Q: The target is a PilZ domain-containing protein from Methylobacterium: MPQDRRESLRAATNFPAHILTDGGRRTPCTLAERSASGALLKVVSAASLPDAFTLIVGHSGEIRDVRVDWRQSDRLGVTFA

The starting design is an antibody Fv: VH: QVQLVQSGAEVKKPGSSVKVSCKASGGSFSLYVVSWVRQAPGQGLEWMGWILPDDGITNYAQKFQGRVIITADESSNTAYMELNSLKSEDTAVYYCAKGQEVESSDDDEVTFVDLAIWGQGTMVTVSS VL: DIVLTQTPLSLPVSLGDQASISCRSSQSLTPFQGNTYLHWYLQKPGQSPKLLIYKVSNRASGVPDRFSGSGSGTDFTLKISRVEAEDLGVYFCSQRGLSFRTTFGAGTKLELK

Here is the predicted structure of the unmutated complex.
Amino acid sequence: MPQDRRESLRAATNFPAHILTDGGRRTPCTLAERSASGALLKVVSAASLPDAFTLIVGHSGEIRDVRVDWRQSDRLGVTFA
Amino acid sequence: QVQLVQSGAEVKKPGSSVKVSCKASGGSFSLYVVSWVRQAPGQGLEWMGWILPDDGITNYAQKFQGRVIITADESSNTAYMELNSLKSEDTAVYYCAKGQEVESSDDDEVTFVDLAIWGQGTMVTVSS
Amino acid sequence: DIVLTQTPLSLPVSLGDQASISCRSSQSLTPFQGNTYLHWYLQKPGQSPKLLIYKVSNRASGVPDRFSGSGSGTDFTLKISRVEAEDLGVYFCSQRGLSFRTTFGAGTKLELK
């Protein structure tokens, strides 16, 4: 997938994260360091992910449920539950 | 196709520890969490925690926090559950389990379900 | 944590009977993610649990259509339209939600009268 080098995931805020979907299956993603209410995720394919899922923030191990607000190719905007 | 094969039965004394293994056979854990569940004789099922084998990230049931250590060795496709400070109440069959891709009986969709594949269980007996 | 209460704990039947098993949660399992992760398992003597129904009402592969699941909120039901000998055993409900923390009901033993 051609990378969107946006910048929104600039290396300073670009942390590894994990998406757990149904069944407890992991899909890796990249987390922009974000607000208290939500995040921007960079993924391989936004269309292949469900409208809600569990996010594990890689370096802290924090586990959050999220709801997808919007999808765009390799990006997701999500709100924390 | 993937089978979860667990280590053999163990007899332990109170205050000791036990470490049960769970090996993925005929494949790998395939990026699924590996969960541990126990069942005391004649009793129900009790979830203990899970691990992401590739990353070592764990989540434990509050009851076992501080006594359970779940680990994994990705190179051998094996997960482990260690329970410390054993008491007679810890006598149980210990299971590992993972999710699986399932197809609907209508065959139109593929989905994933947690705790779909279970190991054969490992009896741990704690007695004086 | 969410407590699942199953009733009855023992359900004696004759072959061919209908059977109904209840699972009640201490908190609503109202879907946040569009799914309610309430599952049903059958454990036959000497065996590991086997997945029967997932997400309230979906039969796992190979599960006969005499099994059905239903419910919402706090009240969930597993029904068997015509009990066969292979259906005997202990039925467990389970739920999970935030952080993949799972709880189980105490089980319902389906047994011959």

How does it sit on the target?

A: Its heavy chain (HC) and light chain (LC), each numbered sequentially, surround target L20 to R26. HC L31, V33 and F112 make backbone hydrogen bonds to that stretch. HC D54 and D55 form salt bridges with target R26, and LC K55 forms one with target D22. All structures and binding effects here are computational predictions, not measurements.

Q: Does HC N59->A send binding up, down, or leave it flat?

A: Down, by prediction. HC N59 rests against target I63, and with alanine there is no reliable pose. The shorter side chain may lose that support.

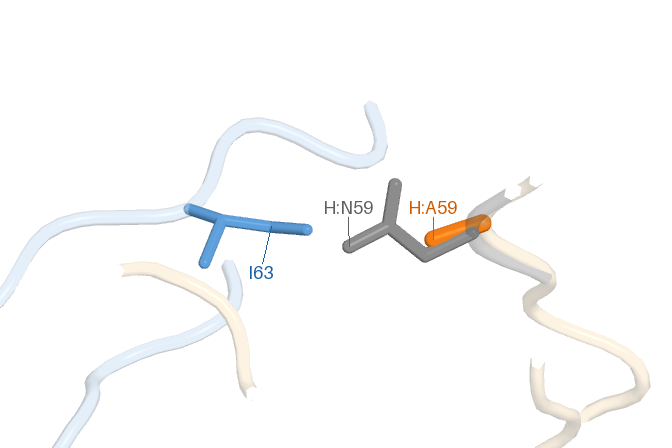
HC N59->A beside target I63, with the old side chain gray, the new one orange and the target blue. Here and below, any dashes link polar atoms that lie close in one sampled model; the text counts only contacts that most of the models share.

Q: Do LC R96->W and S99->T make a stronger or weaker binder than the template, the best design so far?

A: A far weaker one, as modelled. LC R96 grazes target D22 and G23, and LC S99 grazes target I63 and D65. The design cannot be placed confidently. Tryptophan may crowd the target loop, but neither edit is isolated.

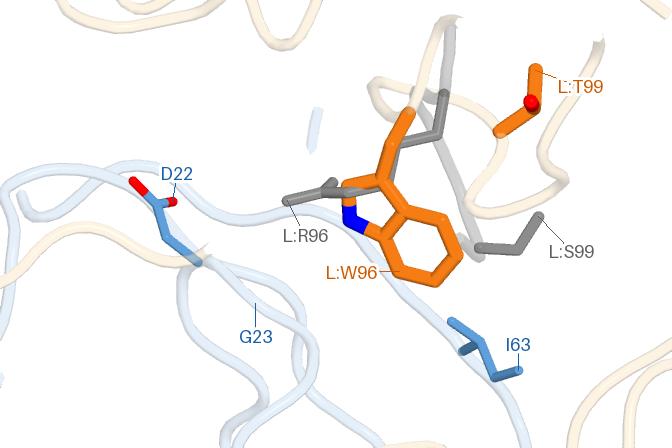
LC R96->W and S99->T overlaid on the template pose, near target D22, G23 and I63.

Q: Are HC N59->D and LC F100->T an improvement or a regression?

A: A large predicted regression. The LC F100 ring lies against target L20, G23 and G24, a surface threonine probably cannot cover. The HC contact with target I63 may suffer too, and no dependable pose emerges.

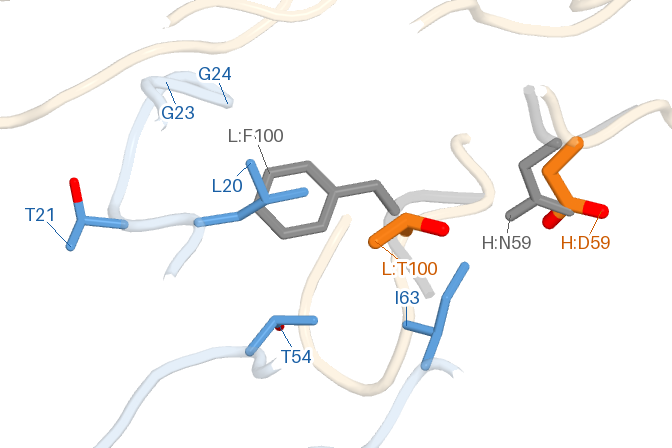
LC F100->T and HC N59->D overlaid on the template pose, near target L20, G23, G24 and I63.

Q: Which way does binding go with HC G99->E and F112->Y?

A: Sharply down in the prediction. HC G99 skims target G23, while HC F112 bonds to that residue's backbone and touches target D22 and R25. Glutamate may not fit where glycine does, but the new pose is too uncertain to tell.

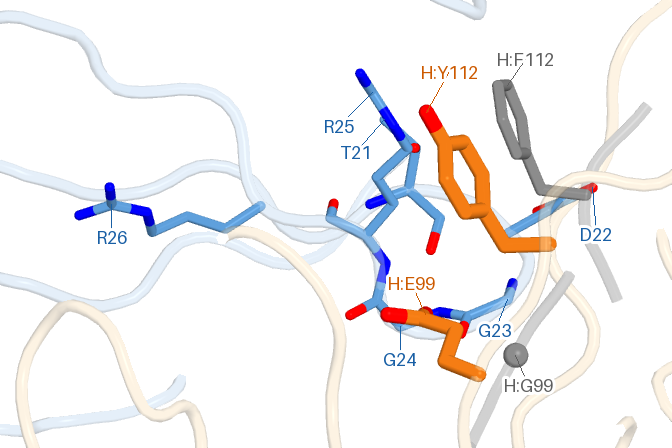
HC F112->Y and G99->E overlaid on the template pose, along target T21 to R26.

Q: Stronger or weaker with HC D54->Y and LC N35->L?

A: Predicted weaker. Tyrosine lacks the charge for HC D54's salt bridge to target R26, whereas LC N35 only brushes target D22. The bridge is the likelier cause, though no firm pose confirms it.

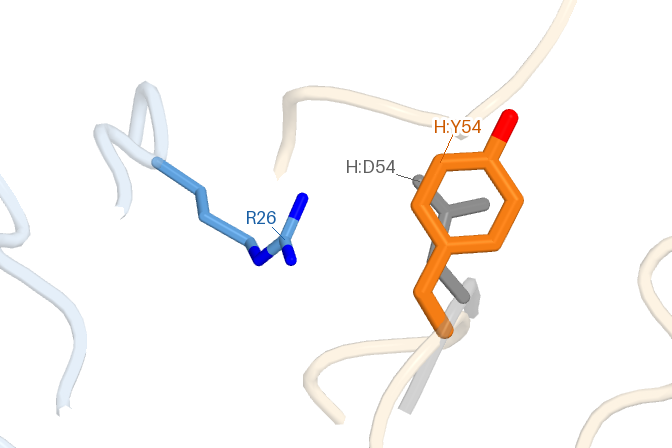
HC D54->Y beside target R26.

Q: Is LC K55->N a step forward or back?

A: A long step back in computed binding. Lysine pairs with target D22, and with the shorter, neutral asparagine the complex has no convincing arrangement. This single edit suggests that the salt bridge is an anchor.

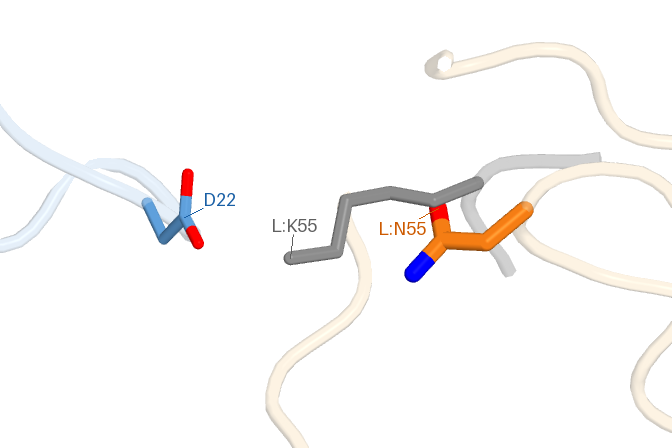
LC K55->N beside target D22.

Q: Up, down or flat for HC V33->N with LC R96->H?

A: Far down, as predicted. Polar asparagine may suit target L20 poorly compared with valine, and histidine largely removes a positive charge near target D22. The pose is unresolved, and either edit could be responsible.

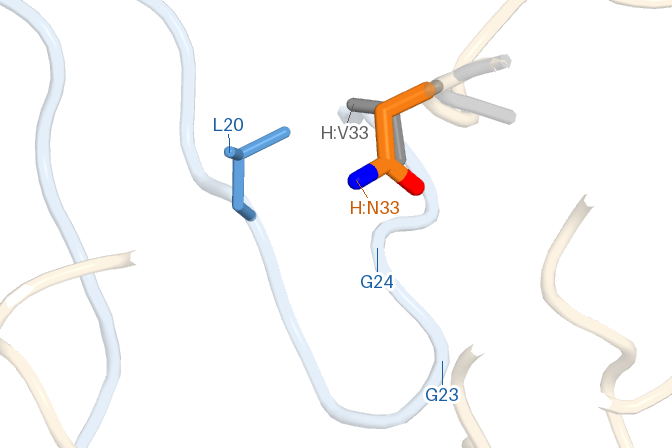
HC V33->N overlaid on the template pose, near target L20, G23 and G24.

Q: Does LC S99->D strengthen or weaken the binder?

A: It is expected to weaken it greatly. Serine sits at the edge of target I63 and D65. An aspartate there would plausibly repel target D65, although the design yields no trustworthy pose.

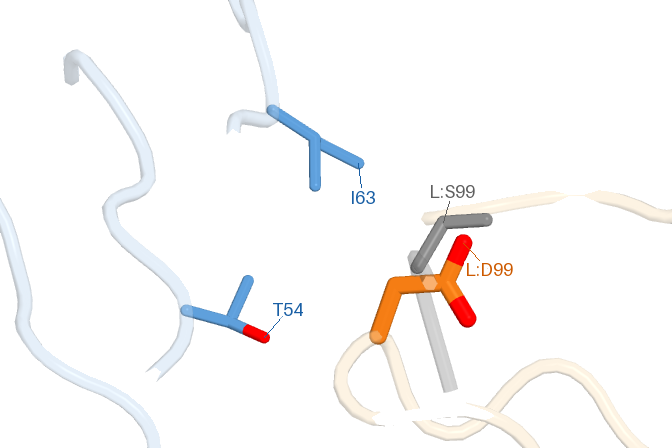
LC S99->D near target T54 and I63.

Q: Improvement or regression for HC D54->N with N59->D?

A: A large regression, by prediction. One edit removes a charge facing target R26, and the other adds one beside hydrophobic target I63. Both could hurt, and the new placement is uncertain.

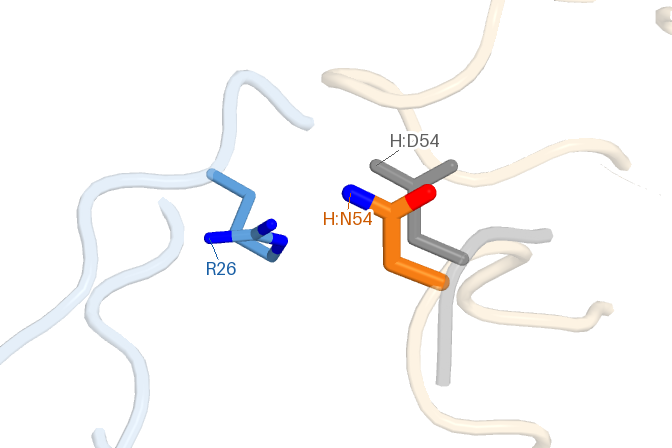
HC D54->N beside target R26.

Q: How does binding move with HC Y32->W and F112->D?

A: Up, as modelled, and this design becomes the template. Tryptophan keeps tyrosine's contacts with target G23 and R25. HC D112 still touches target D22, loses the backbone bond to target G23 and gains a salt bridge with target R25. Either that charge pair or the larger ring could be helping.

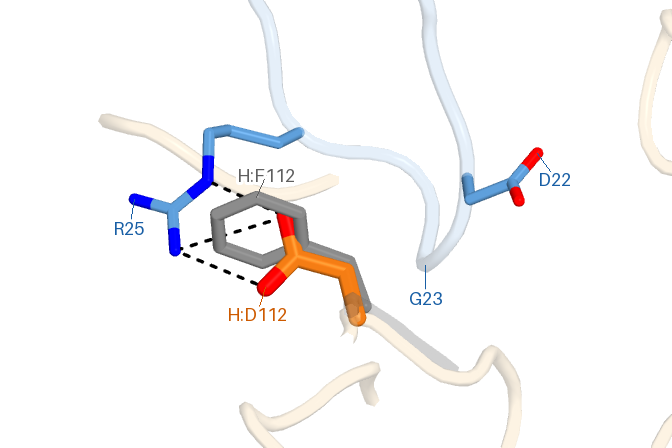
HC F112->D beside target D22, G23 and R25.

Q: Is the HC D112->E design stronger or weaker than that?

A: Predicted stronger, so it is the new template. Glutamate trades the salt bridge for packing against target R25, and hydrogen bonds to target T21 and the backbone of target D22 and G23. Its extra carbon probably supplies the reach. Elsewhere, packing is added at target R26, A52 and D22, while HC W50 leaves target L20.

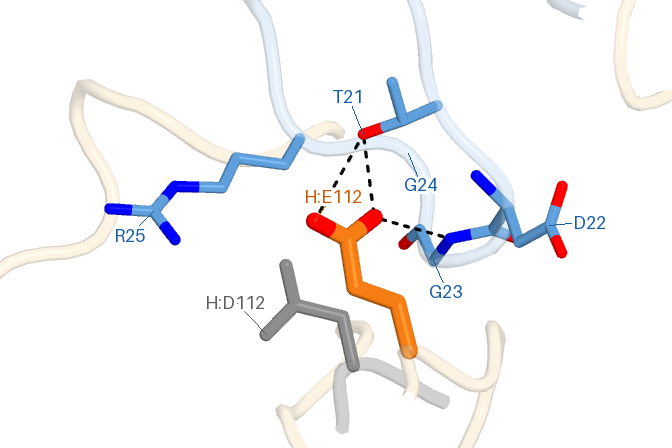
HC D112->E along target T21 to R25.

Q: Do HC D55->R and G99->D improve on the template or fall behind?

A: They fall far behind in predicted binding. HC D55 now hydrogen bonds to target H18, and arginine would bring a like charge near target R26. Aspartate may also crowd target G23. Without a credible pose, the causes stay entangled.

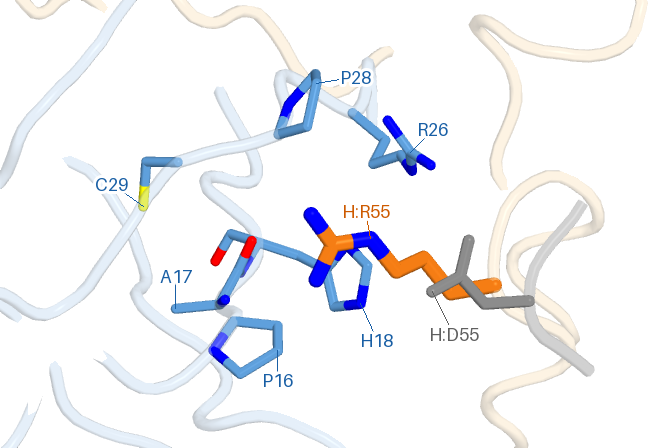
HC D55->R overlaid on the template pose, near target H18, R26 and P28.

Q: Up, down or flat with HC L31->G and LC S99->M?

A: Up in the prediction, and both edits join the template. Glycine keeps the backbone bond to target R26, which needs no side chain. Where serine only grazes target I63, LC M99 packs against it and adds a backbone hydrogen bond to target D65. HC W50 regains target L20, while LC K55 and R96 each lose a contact with target D22. Methionine's hydrophobic contact is a plausible cause, but it is not isolated.

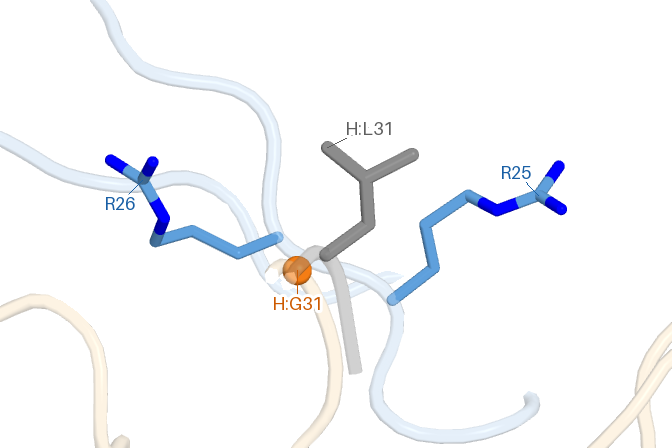
HC L31->G beside target R25 and R26.

Q: A stronger or weaker binder with HC V33->Y and LC Y37->R?

A: Far weaker, as computed. HC Y33 keeps its backbone bond to target G24 but loses target L20, as does HC W50. LC R37 replaces a hydrogen bond and packing at target D22 with a salt bridge. Contacts with target H18 and D65 also go, and new packing at target G24, R25 and A52 apparently cannot compensate.

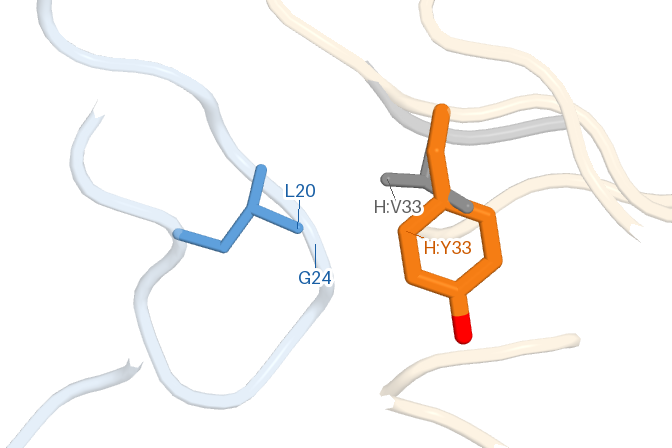
HC V33->Y beside target L20 and G24.

Q: Are HC V33->I and L115->M an improvement or a regression?

A: Neither; predicted binding is on par, and the template stays. Isoleucine preserves valine's contacts with target L20 and G24, and HC position 115 makes no lasting contact either way. HC I57 picks up target G61, while HC D55 loses its bridge to target R26.

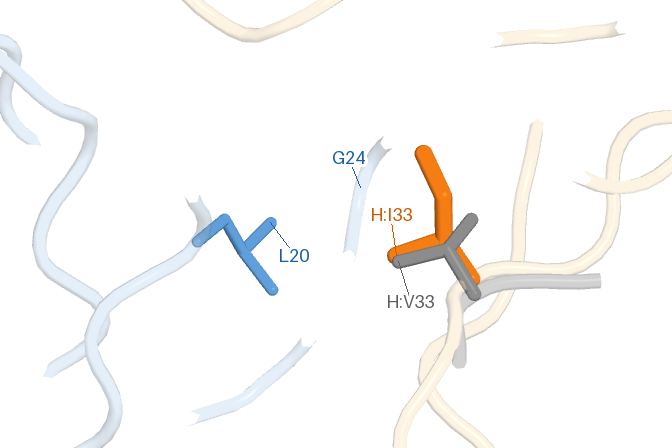
HC V33->I beside target L20 and G24.

Q: What does LC R101->I do to binding?

A: The prediction is flat, so the edit is not kept. Neither side chain consistently reaches the target, which probably explains it.

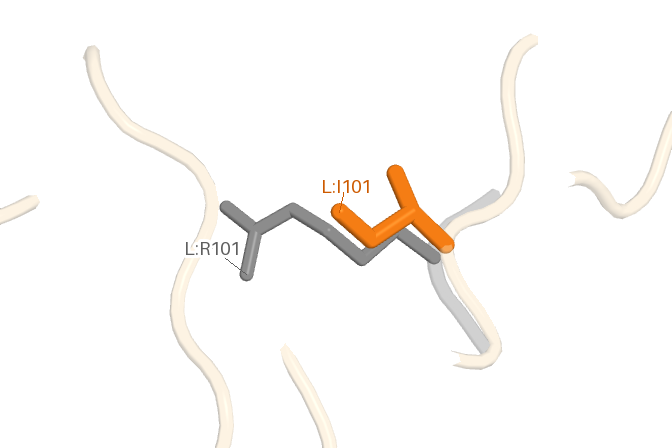
LC R101->I, with no target residue close enough to draw.

Q: Which design is best overall?

A: The one carrying HC L31->G, Y32->W and F112->E with LC S99->M. It is predicted to bind far better than the start, with a confidently modelled interface: VH: QVQLVQSGAEVKKPGSSVKVSCKASGGSFSGWVVSWVRQAPGQGLEWMGWILPDDGITNYAQKFQGRVIITADESSNTAYMELNSLKSEDTAVYYCAKGQEVESSDDDEVTEVDLAIWGQGTMVTVSS VL: DIVLTQTPLSLPVSLGDQASISCRSSQSLTPFQGNTYLHWYLQKPGQSPKLLIYKVSNRASGVPDRFSGSGSGTDFTLKISRVEAEDLGVYFCSQRGLMFRTTFGAGTKLELK

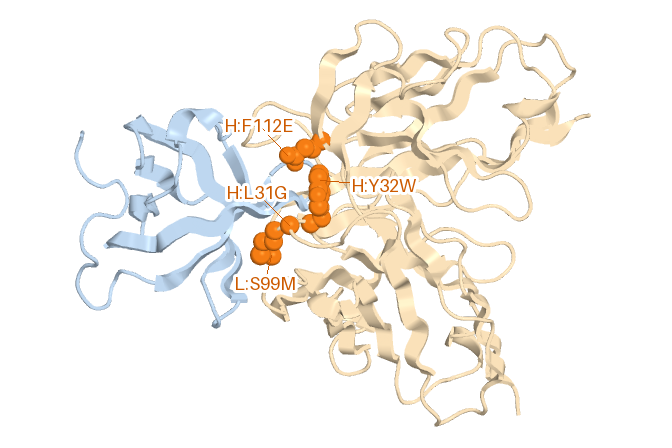
The final complex, with the target pale blue, the binder pale orange and the changed side chains as orange spheres.

Q: What does this target want from a binder?

A: The predictions favor complementary charges around its D22 to R26 stretch: LC K55 and R96 at target D22, HC D54 and D55 at target R26, and a glutamate at HC 112 that reaches target T21 and R25. LC Y37 adds a hydrogen bond to target D22, and HC 31 and 33 supply backbone bonds.

They also favor hydrophobic cover, with valine or isoleucine at HC 33 and phenylalanine at LC 100 against target L20. Target I63 is met by HC W50 and LC M99, alongside HC N59.

Single edits argue against losing the LC K55 charge, trimming HC N59 to alanine, or putting an acid at LC 99. Paired edits warn, less conclusively, against acids at HC 59 or 99, polar or bulky aromatic side chains at HC 33, and removing the acids that face target R26.